Designing a minibinder for a histidine kinase

The target is a histidine kinase from Pseudomonadota, possibly a single domain of it.

Target sequence: MAVVLVVDDEVGIATLLEDVLQDEGHRVLTASNGRQALDRIATERPDLILSDFMMPVMDGAALVSALSASPDLTDIPVILMSSLPEAAIAERCNGHAAFLRKPFNIFDVVETVAKLIPDAGGPADPEQ

Starting binder sequence: QSLRVEITEKKENSVKFTVEVNGKRKEVTVDLSKAKPFQKEEGYGAMTQVVEVNGYRVKIWVQVYLKDGKLEVVSFYARARKLQ

Predicted structure:
């Protein structure tokens, strides 16, 4: 079990990811942009952040940059999501731990989250 | 437990899943028009479907794409949990 922050201004995507990750046994926090994400982080520090790249107010690149500037937050893994290819975001962001191209396979989200959670208290060994 | 979930029939606004747990099967037809949109005119939506098979609760997450009035399944994911 881990605390996962989902940051996406598309409510349907955020709701889908929240439901999937809760079913995997995680506690899920949500935010609709980078500013709101930082407010949530100040209230409760997540173990992992799953964030859209293109967001109003404060985008994913700015969010990653803000986290990198704080010693307490710089080690939180960030998974970025975008309909743009990874090469297109690389000019603006290189501090993220993983990238998922939209439309993503739901299994790949679950697997990537499980791989990046500190202290890997995630799902049981998938190949039993 | 052995879990298999596959789409075995596609229609304009619905799909049929065949769900198998430990050799026992059920079919469920899912109305894709009930997927909740991602607040775009063209774009993604999501829905869930639950079915009980062979003493397990199987939850299916379905991601749907709307373009030009057509609904398509983009991906799905499923988990089975024992009913106790």
């Amino acid at each position: 079990m881990a605390v996962v922050l989902v940051v996406d201004d598309e409510v349907g995507i955020a709701t889908l990811l929240e439901d999937v990750l809760q079913d995997e046994g995680h506690r899920v926090l949500t935010a609709s942009n980078g500013r709101q994400a930082l407010d949530r982080i100040a209230t409760e520090r997540p173990d992992l952040i799953l964030s859209d790249f293109m967001m109003p107010v404060m985008d994913g690149a700015a969010l990653v940059s803000a986290l990198s500037a704080s010693p307490d937050l710089t080690d939180i893994p960030v998974i970025l999501m975008s309909s743009l290819p990874e090469a297109a975001i690389a000019e603006r962001c290189n501090g993220h731990a993983a990238f998922l191209r939209k439309p993503f396979n739901i299994f790949d989200v679950v697997e990537t989250v499980a791989k990046l959670i500190p202290d890997a208290g995630g799902p049981a060994d998938p190949e039993q | 437990q052995s879990l298999r979930v596959e789409i075995t029939e596609k229609k304009e606004n619905s799909v049929k899943f065949t769900v198998e747990v430990n050799g026992k099967r059920k079919e469920v037809t899912v109305d894709l028009s009930k997927a909740k949109p991602f607040q775009k005119e063209e774009g993604y939506g999501a829905m869930t479907q639950v079915v009980e098979v062979n003493g397990y609760r199987v939850k299916i997450w379905v991601q749907v794409y709307l373009k030009d009035g057509k609904l398509e399944v983009v991906s799905f994911y499923a988990r089975a949990r024992k009913l106790q």

All structures and binding outcomes here are computational predictions, not measurements.

1. Problem: True or false: the K40R, W61Y mutant is predicted to outperform its parent, the best binder so far. Solution: False, it is predicted to underperform. In the parent, Lys40 touches target Glu10, while Trp61 covers target Leu16, Asp19, Val20 and Asp23 and hydrogen-bonds to Asp19. The mutant cannot be placed reliably. A smaller ring may cover this helix less well, but neither substitution is tested alone. The starting design remains the parent.

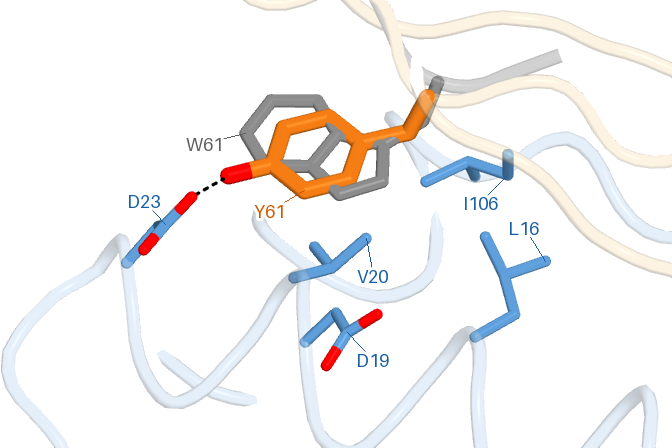
W61Y beside target Leu16, Asp19, Val20 and Asp23, with the old side chain gray, the new one orange and target residues blue. The close-ups each come from a single predicted structure, whose polar contacts are dashed; the discussion ignores those that don't recur across predictions.

2. Problem: Is the F38E, R79N mutant expected to bind the target worse? Solution: No, about equally, so the parent stays. Binder loop residue Phe38 rests against target Gly12 and Ile13, whereas Glu38 finds no lasting partner. Binder Asn79 trades arginine's salt bridge with target Glu24 for a hydrogen bond to Asp23. Neither original side chain seems essential, although opposing effects could cancel.

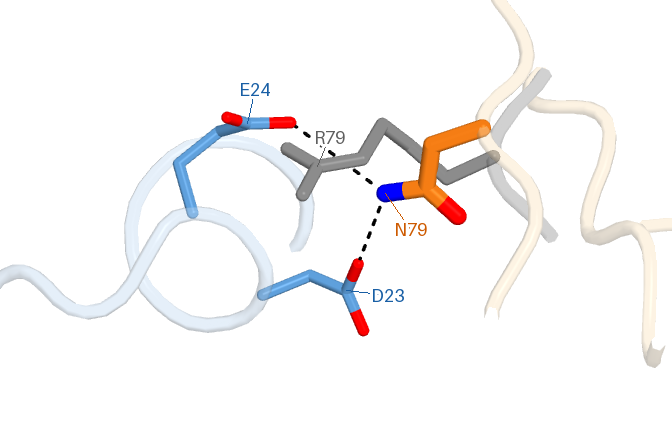
R79N with target Asp23 and Glu24.

3. Problem: Hypothetically, would I7M make this binder worse at binding the target, or better? Solution: Neither, by prediction, and it is not kept. Position 7, in the binder's first strand, makes no lasting contact with the target as either isoleucine or methionine.

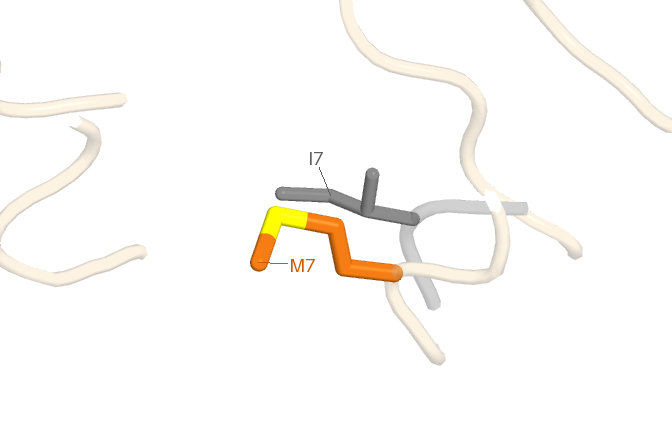
I7M, with no target residue near enough to draw.

4. Problem: Does R79Y make this a weaker binder? Solution: Yes, it is predicted to be far weaker and is dropped. Binder Arg79, on strand 6, forms a salt bridge with target Glu24, and the mutant has no dependable binding geometry. Since mutant 2 tolerates asparagine here, lost charge alone is an unlikely cause. A bulky, rigid ring probably suits this acidic patch poorly.

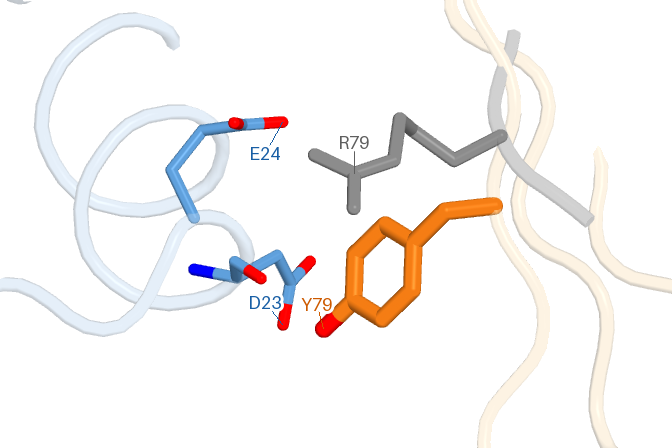
R79Y with target Asp23 and Glu24.

5. Problem: Would you expect K40E to destabilise the complex? Solution: No, predicted stability is about the same, and the parent stays. The binder's loop gives up the contact between Lys40 and target Glu10, while binder Arg79 gains a salt bridge to target Asp23. Tolerance of a charge reversal suggests that the lysine contributes little.

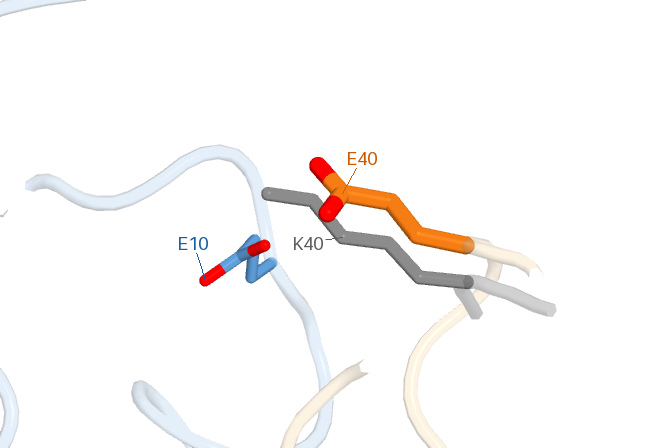
K40E with target Glu10.

6. Problem: True or false: the R81G mutant would outperform the parent. Solution: False, the two are predicted to tie, so Arg81 stays. Glycine removes the binder arginine's salt bridge to target Asp23 and its hydrogen bond to that residue's backbone. Binder Arg79 picks up a salt bridge to the same aspartate, so the neighbouring arginines may be partly redundant.

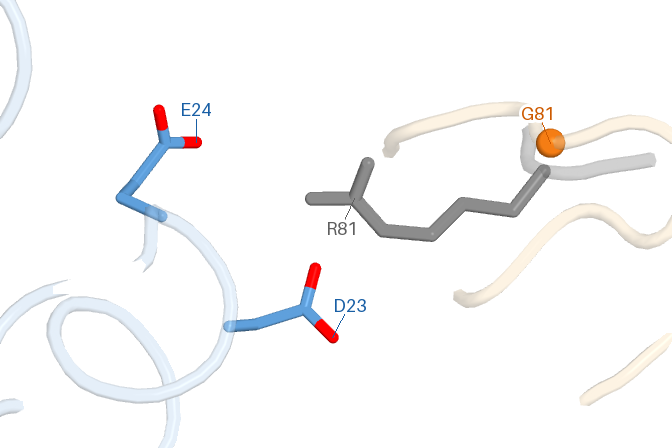
R81G with target Asp23 and Glu24.

7. Problem: Is the E6R, A46S mutant going to bind the target worse? Solution: No, it is predicted to bind better and becomes the parent. Binder position 6 stays off the interface, and Ser46, on strand 4, touches target Leu16 just as alanine does. Nearby, binder Pro37 reaches target Thr15, binder Gln39 hydrogen-bonds to the backbone of target Val11, and the backbone of binder Tyr44 bonds to target Glu10. This region may be better seated, but neither substitution can take sole credit.

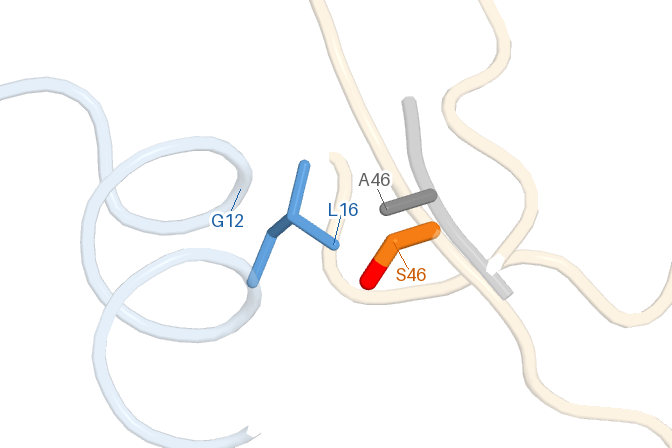
A46S with target Gly12 and Leu16.

8. Problem: Would S46V with W61Y make binding worse or better? Solution: Far worse, by prediction, and both are dropped. Binder Val46 still touches target Leu16, but Tyr61 loses tryptophan's contact with that leucine and hydrogen-bonds to target Asp23 instead of Asp19. Binder Pro37 and Gln39 also lose interactions with target Val11. The smaller ring, crowding by branched valine, or both could be responsible.

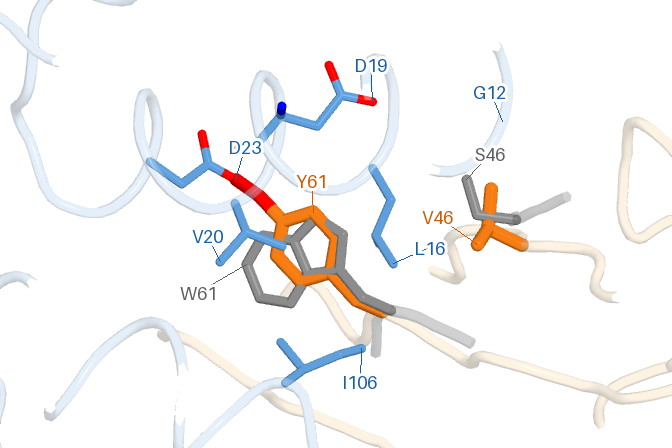
W61Y and S46V with target Gly12, Leu16, Asp19, Val20 and Asp23.

9. Problem: Does V74T make this a weaker binder? Solution: No, it is predicted to be stronger and becomes the parent. Binder Val74, on strand 6, only grazes target Pro103, whereas Thr74 sits against it. Binder Trp61 also regains close contact with target Asp19. Threonine has nearly valine's shape, and its hydroxyl may better suit a site beside a target loop, although no new hydrogen bond appears.

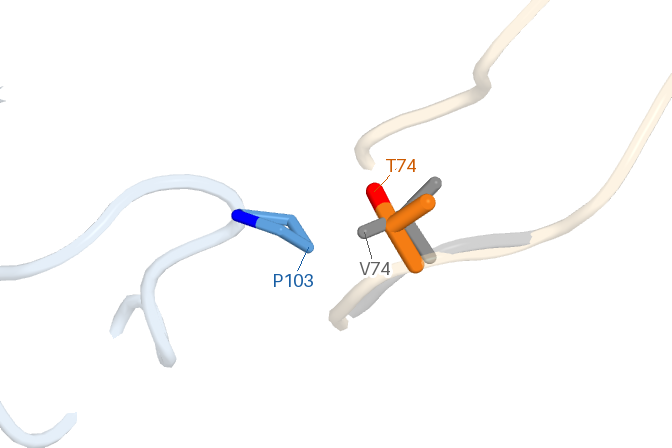
V74T with target Pro103.

10. Problem: Would you expect Q39L with Y44F to destabilise the complex? Solution: Yes, predicted stability falls greatly, and both are dropped. Binder Gln39 hydrogen-bonds to the backbone of target Asp9 and Val11, whereas leucine has no polar group and disengages. Binder Phe44 keeps its backbone bond to target Glu10 and still touches Ile13 and Pro103, but no longer lies against the glutamate. Losing the glutamine amide is a plausible cause, though losing the tyrosine hydroxyl may also matter.

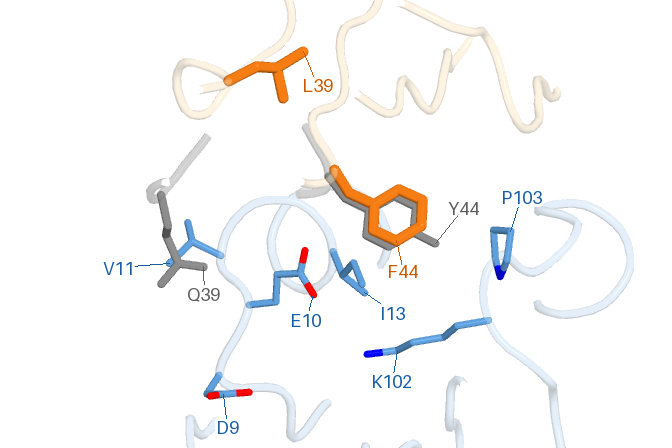
Y44F and Q39L with target Asp9, Glu10, Val11, Ile13 and Pro103.

11. Problem: True or false: the P37Y, Q63L mutant would outperform the parent. Solution: True, it is predicted to bind better, and both are carried forward. Binder Tyr37 extends proline's reach over target Val11 and Gly12 to Thr15. On strand 5, binder Gln63 touches only target Leu16, while Leu63 also meets Ile13 and Phe104. Binder Ser46 gains a hydrogen bond to the backbone of target Gly12. Leucine plausibly suits its hydrophobic patch better than an amide, but Tyr37's broader coverage could equally contribute.

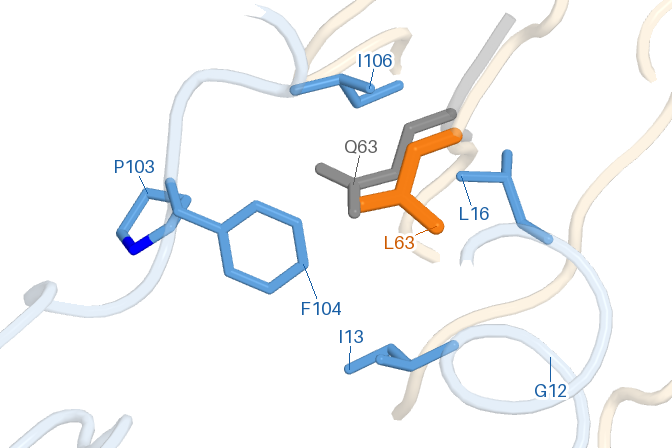
Q63L with target Ile13, Leu16 and Phe104.

12. Problem: Is the S75F, R81N mutant expected to bind worse? Solution: Yes, far worse, and it is discarded. In the parent, Ser75 nestles against target Ile106 and hydrogen-bonds to its backbone, while Arg81 pairs with target Asp23. No trustworthy arrangement emerges for the mutant. Because mutant 6 tolerates losing Arg81, the bulky phenylalanine is the likelier cause.

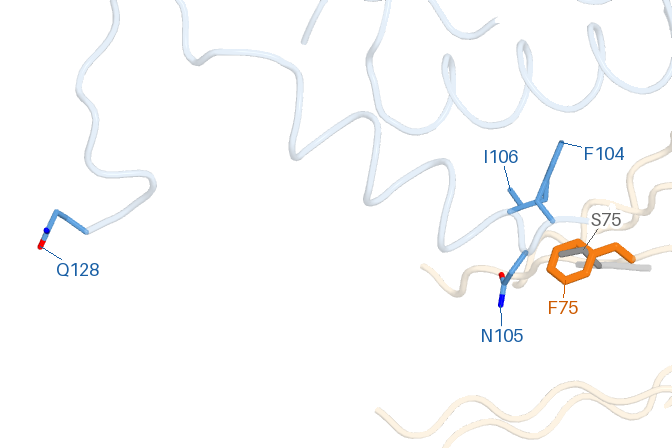
S75F with target Phe104, Asn105 and Ile106.

13. Problem: Hypothetically, would S75L make binding worse or better? Solution: Predicted binding is far worse, so serine stays. Binder Leu75 touches target Phe104 and Ile106 but loses serine's hydrogen bond to the Ile106 backbone. Further away, binder Gln39 and Tyr44 lose their bonds to target Asp9 and Glu10, respectively. Position 75 appears to need a small polar side chain, with extra bulk disturbing the wider fit.

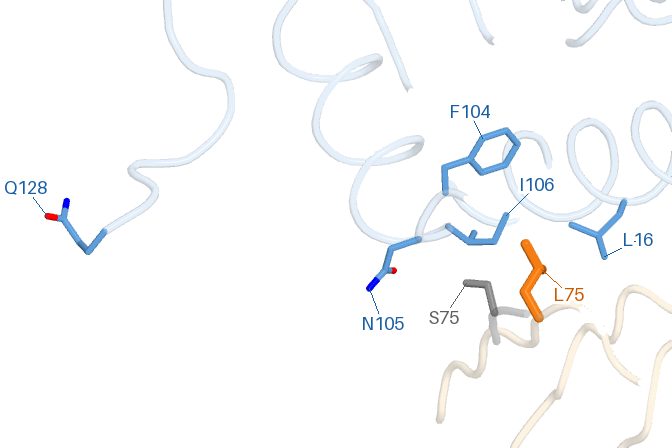
S75L with target Leu16, Phe104, Asn105 and Ile106.

14. Problem: Does V5P with Y44F make this a weaker binder? Solution: Yes, it is computed to be weaker and is dropped. Binder Phe44 still touches target Glu10 and Ile13, but its backbone bond to Glu10 disappears, as does the bond from binder Gln39 to target Asp9. Binder position 5 contacts the target in neither form, yet proline can distort a strand, so either substitution could be at fault.

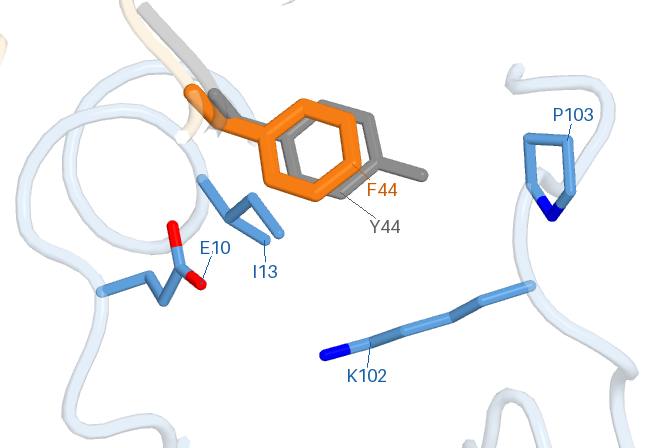
Y44F with target Glu10, Ile13, Lys102 and Pro103.

15. Problem: Would you expect Y44L to destabilise the complex? Solution: Yes, the modelled complex is much less stable, so tyrosine stays. Binder Leu44 still touches target Ile13 but loses both the packing and the backbone hydrogen bond with Glu10. Binder Leu63 also slips off target Ile13. Tyrosine's long, flat side chain may hold strand 4 in position in a way that hydrophobicity alone cannot.

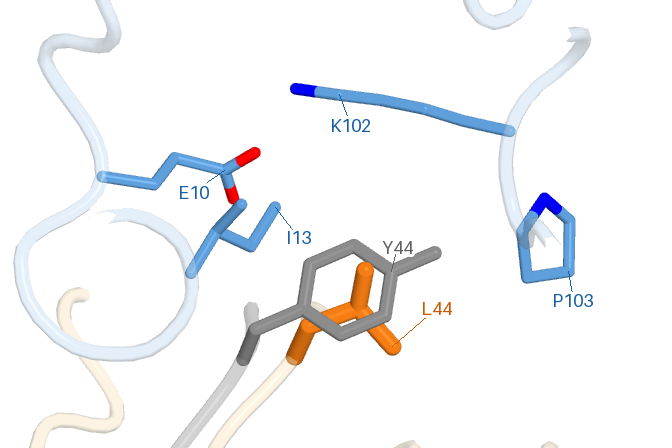
Y44L with target Glu10, Ile13, Lys102 and Pro103.

16. Problem: True or false: the R4K, V5Y mutant would outperform the parent. Solution: False, the prediction is a tie, and the parent stays. Neither position in the binder's first strand engages the target consistently, before or after. Binder Arg79 loses its hydrogen bond to the backbone of target Asp23 at no apparent cost.

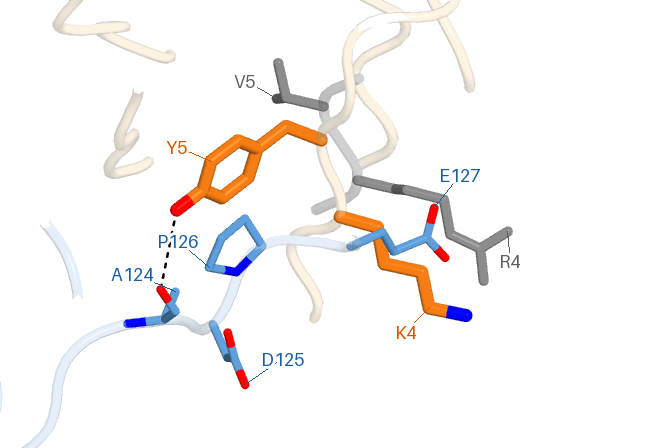
V5Y and R4K with target Ala124, Asp125, Pro126 and Glu127.

17. Problem: Is the Q39I, S75V mutant going to bind worse? Solution: Yes, it is predicted to bind far worse and is discarded. Binder Gln39 hydrogen-bonds to the target backbone at Asp9 and Val11, and binder Ser75 does so at Ile106. The mutant's placement is too uncertain to read contacts from. Neither new side chain can hydrogen-bond, a likely explanation consistent with mutants 10, 12 and 13.

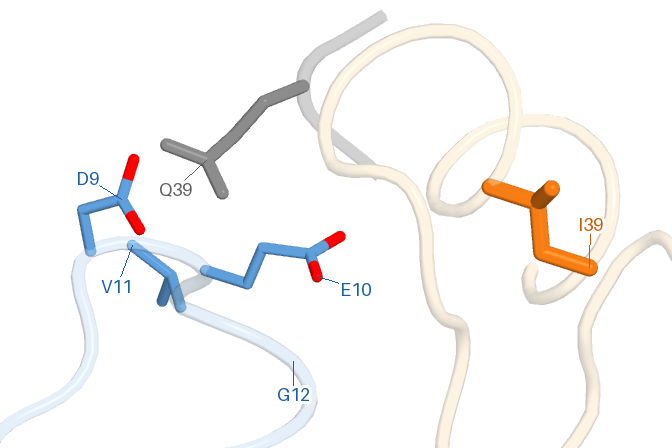
Q39I, overlaid on the parent's pose, with target Asp9, Glu10, Val11 and Gly12.

18. Problem: Would Y44D with Y77F make binding worse or better? Solution: Far worse, by prediction, and both are dropped. Binder Tyr77 lies against target Val20, Ile106, Phe107 and Val110 and hydrogen-bonds to Glu24. In the mutant the binder shifts, and Phe77 touches only target Asn105, Ile106 and Phe107. Binder Asp44 bonds to the target backbone from Val11 to Ile13, while binder Gln39 loses its hydrogen bonds. The new bonds apparently fail to compensate, and either substitution could drive the shift.

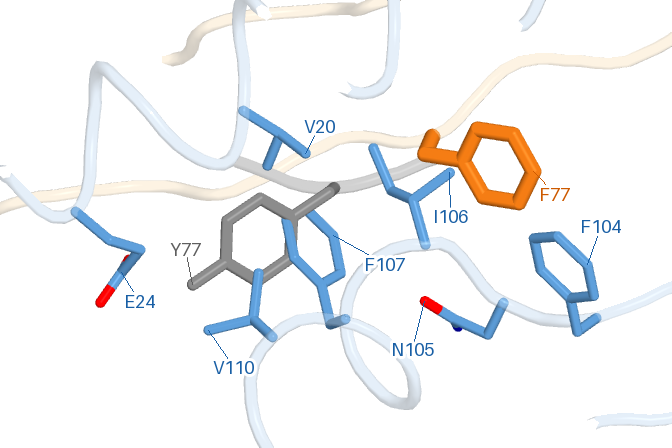
Y77F with target Val20, Glu24, Asn105, Ile106, Phe107 and Val110.

The best design is mutant 11, which carries E6R, P37Y, A46S, Q63L and V74T. It has a confidently modelled interface and is predicted to bind far better than the starting design.

Final binder sequence: QSLRVRITEKKENSVKFTVEVNGKRKEVTVDLSKAKYFQKEEGYGSMTQVVEVNGYRVKIWVLVYLKDGKLEVTSFYARARKLQ

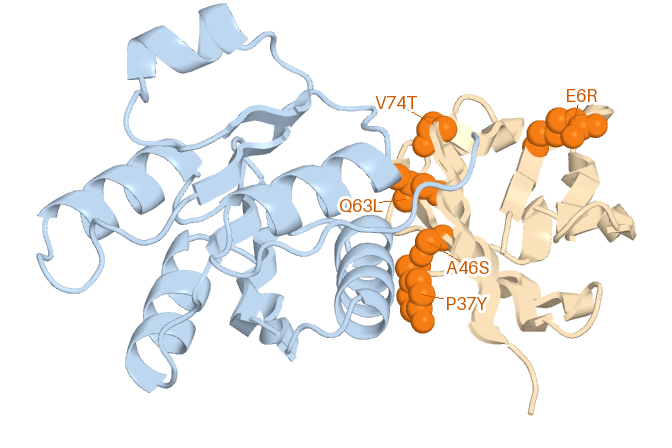
The final complex, with the target pale blue, the binder pale orange and side chains that differ from the start as orange spheres.

The predictions favor a binder whose strands cover the target's hydrophobic Ile13, Leu16, Val20, Phe104 and Ile106, using large aromatics at 44, 61 and 77 and leucine at 63. They also favor tyrosine at binder position 37, serine at 46 and threonine at 74. Of these preferences, only Tyr44 and Thr74 are supported by single substitutions.

On either side of this patch, the predictions favor polar side chains that hydrogen-bond to the target backbone, namely binder Gln39 and the small Ser75. Binder Lys59, Arg79 and Arg81 complement the target's acidic Asp19, Asp23 and Glu24, although Lys59 is untested and either arginine seems individually dispensable.

The predictions argue against hydrophobic replacements at binder positions 39 and 75, tyrosine at 79, a smaller ring at 61 and replacing Tyr44, though the evidence at 39 and 61 comes only from paired substitutions.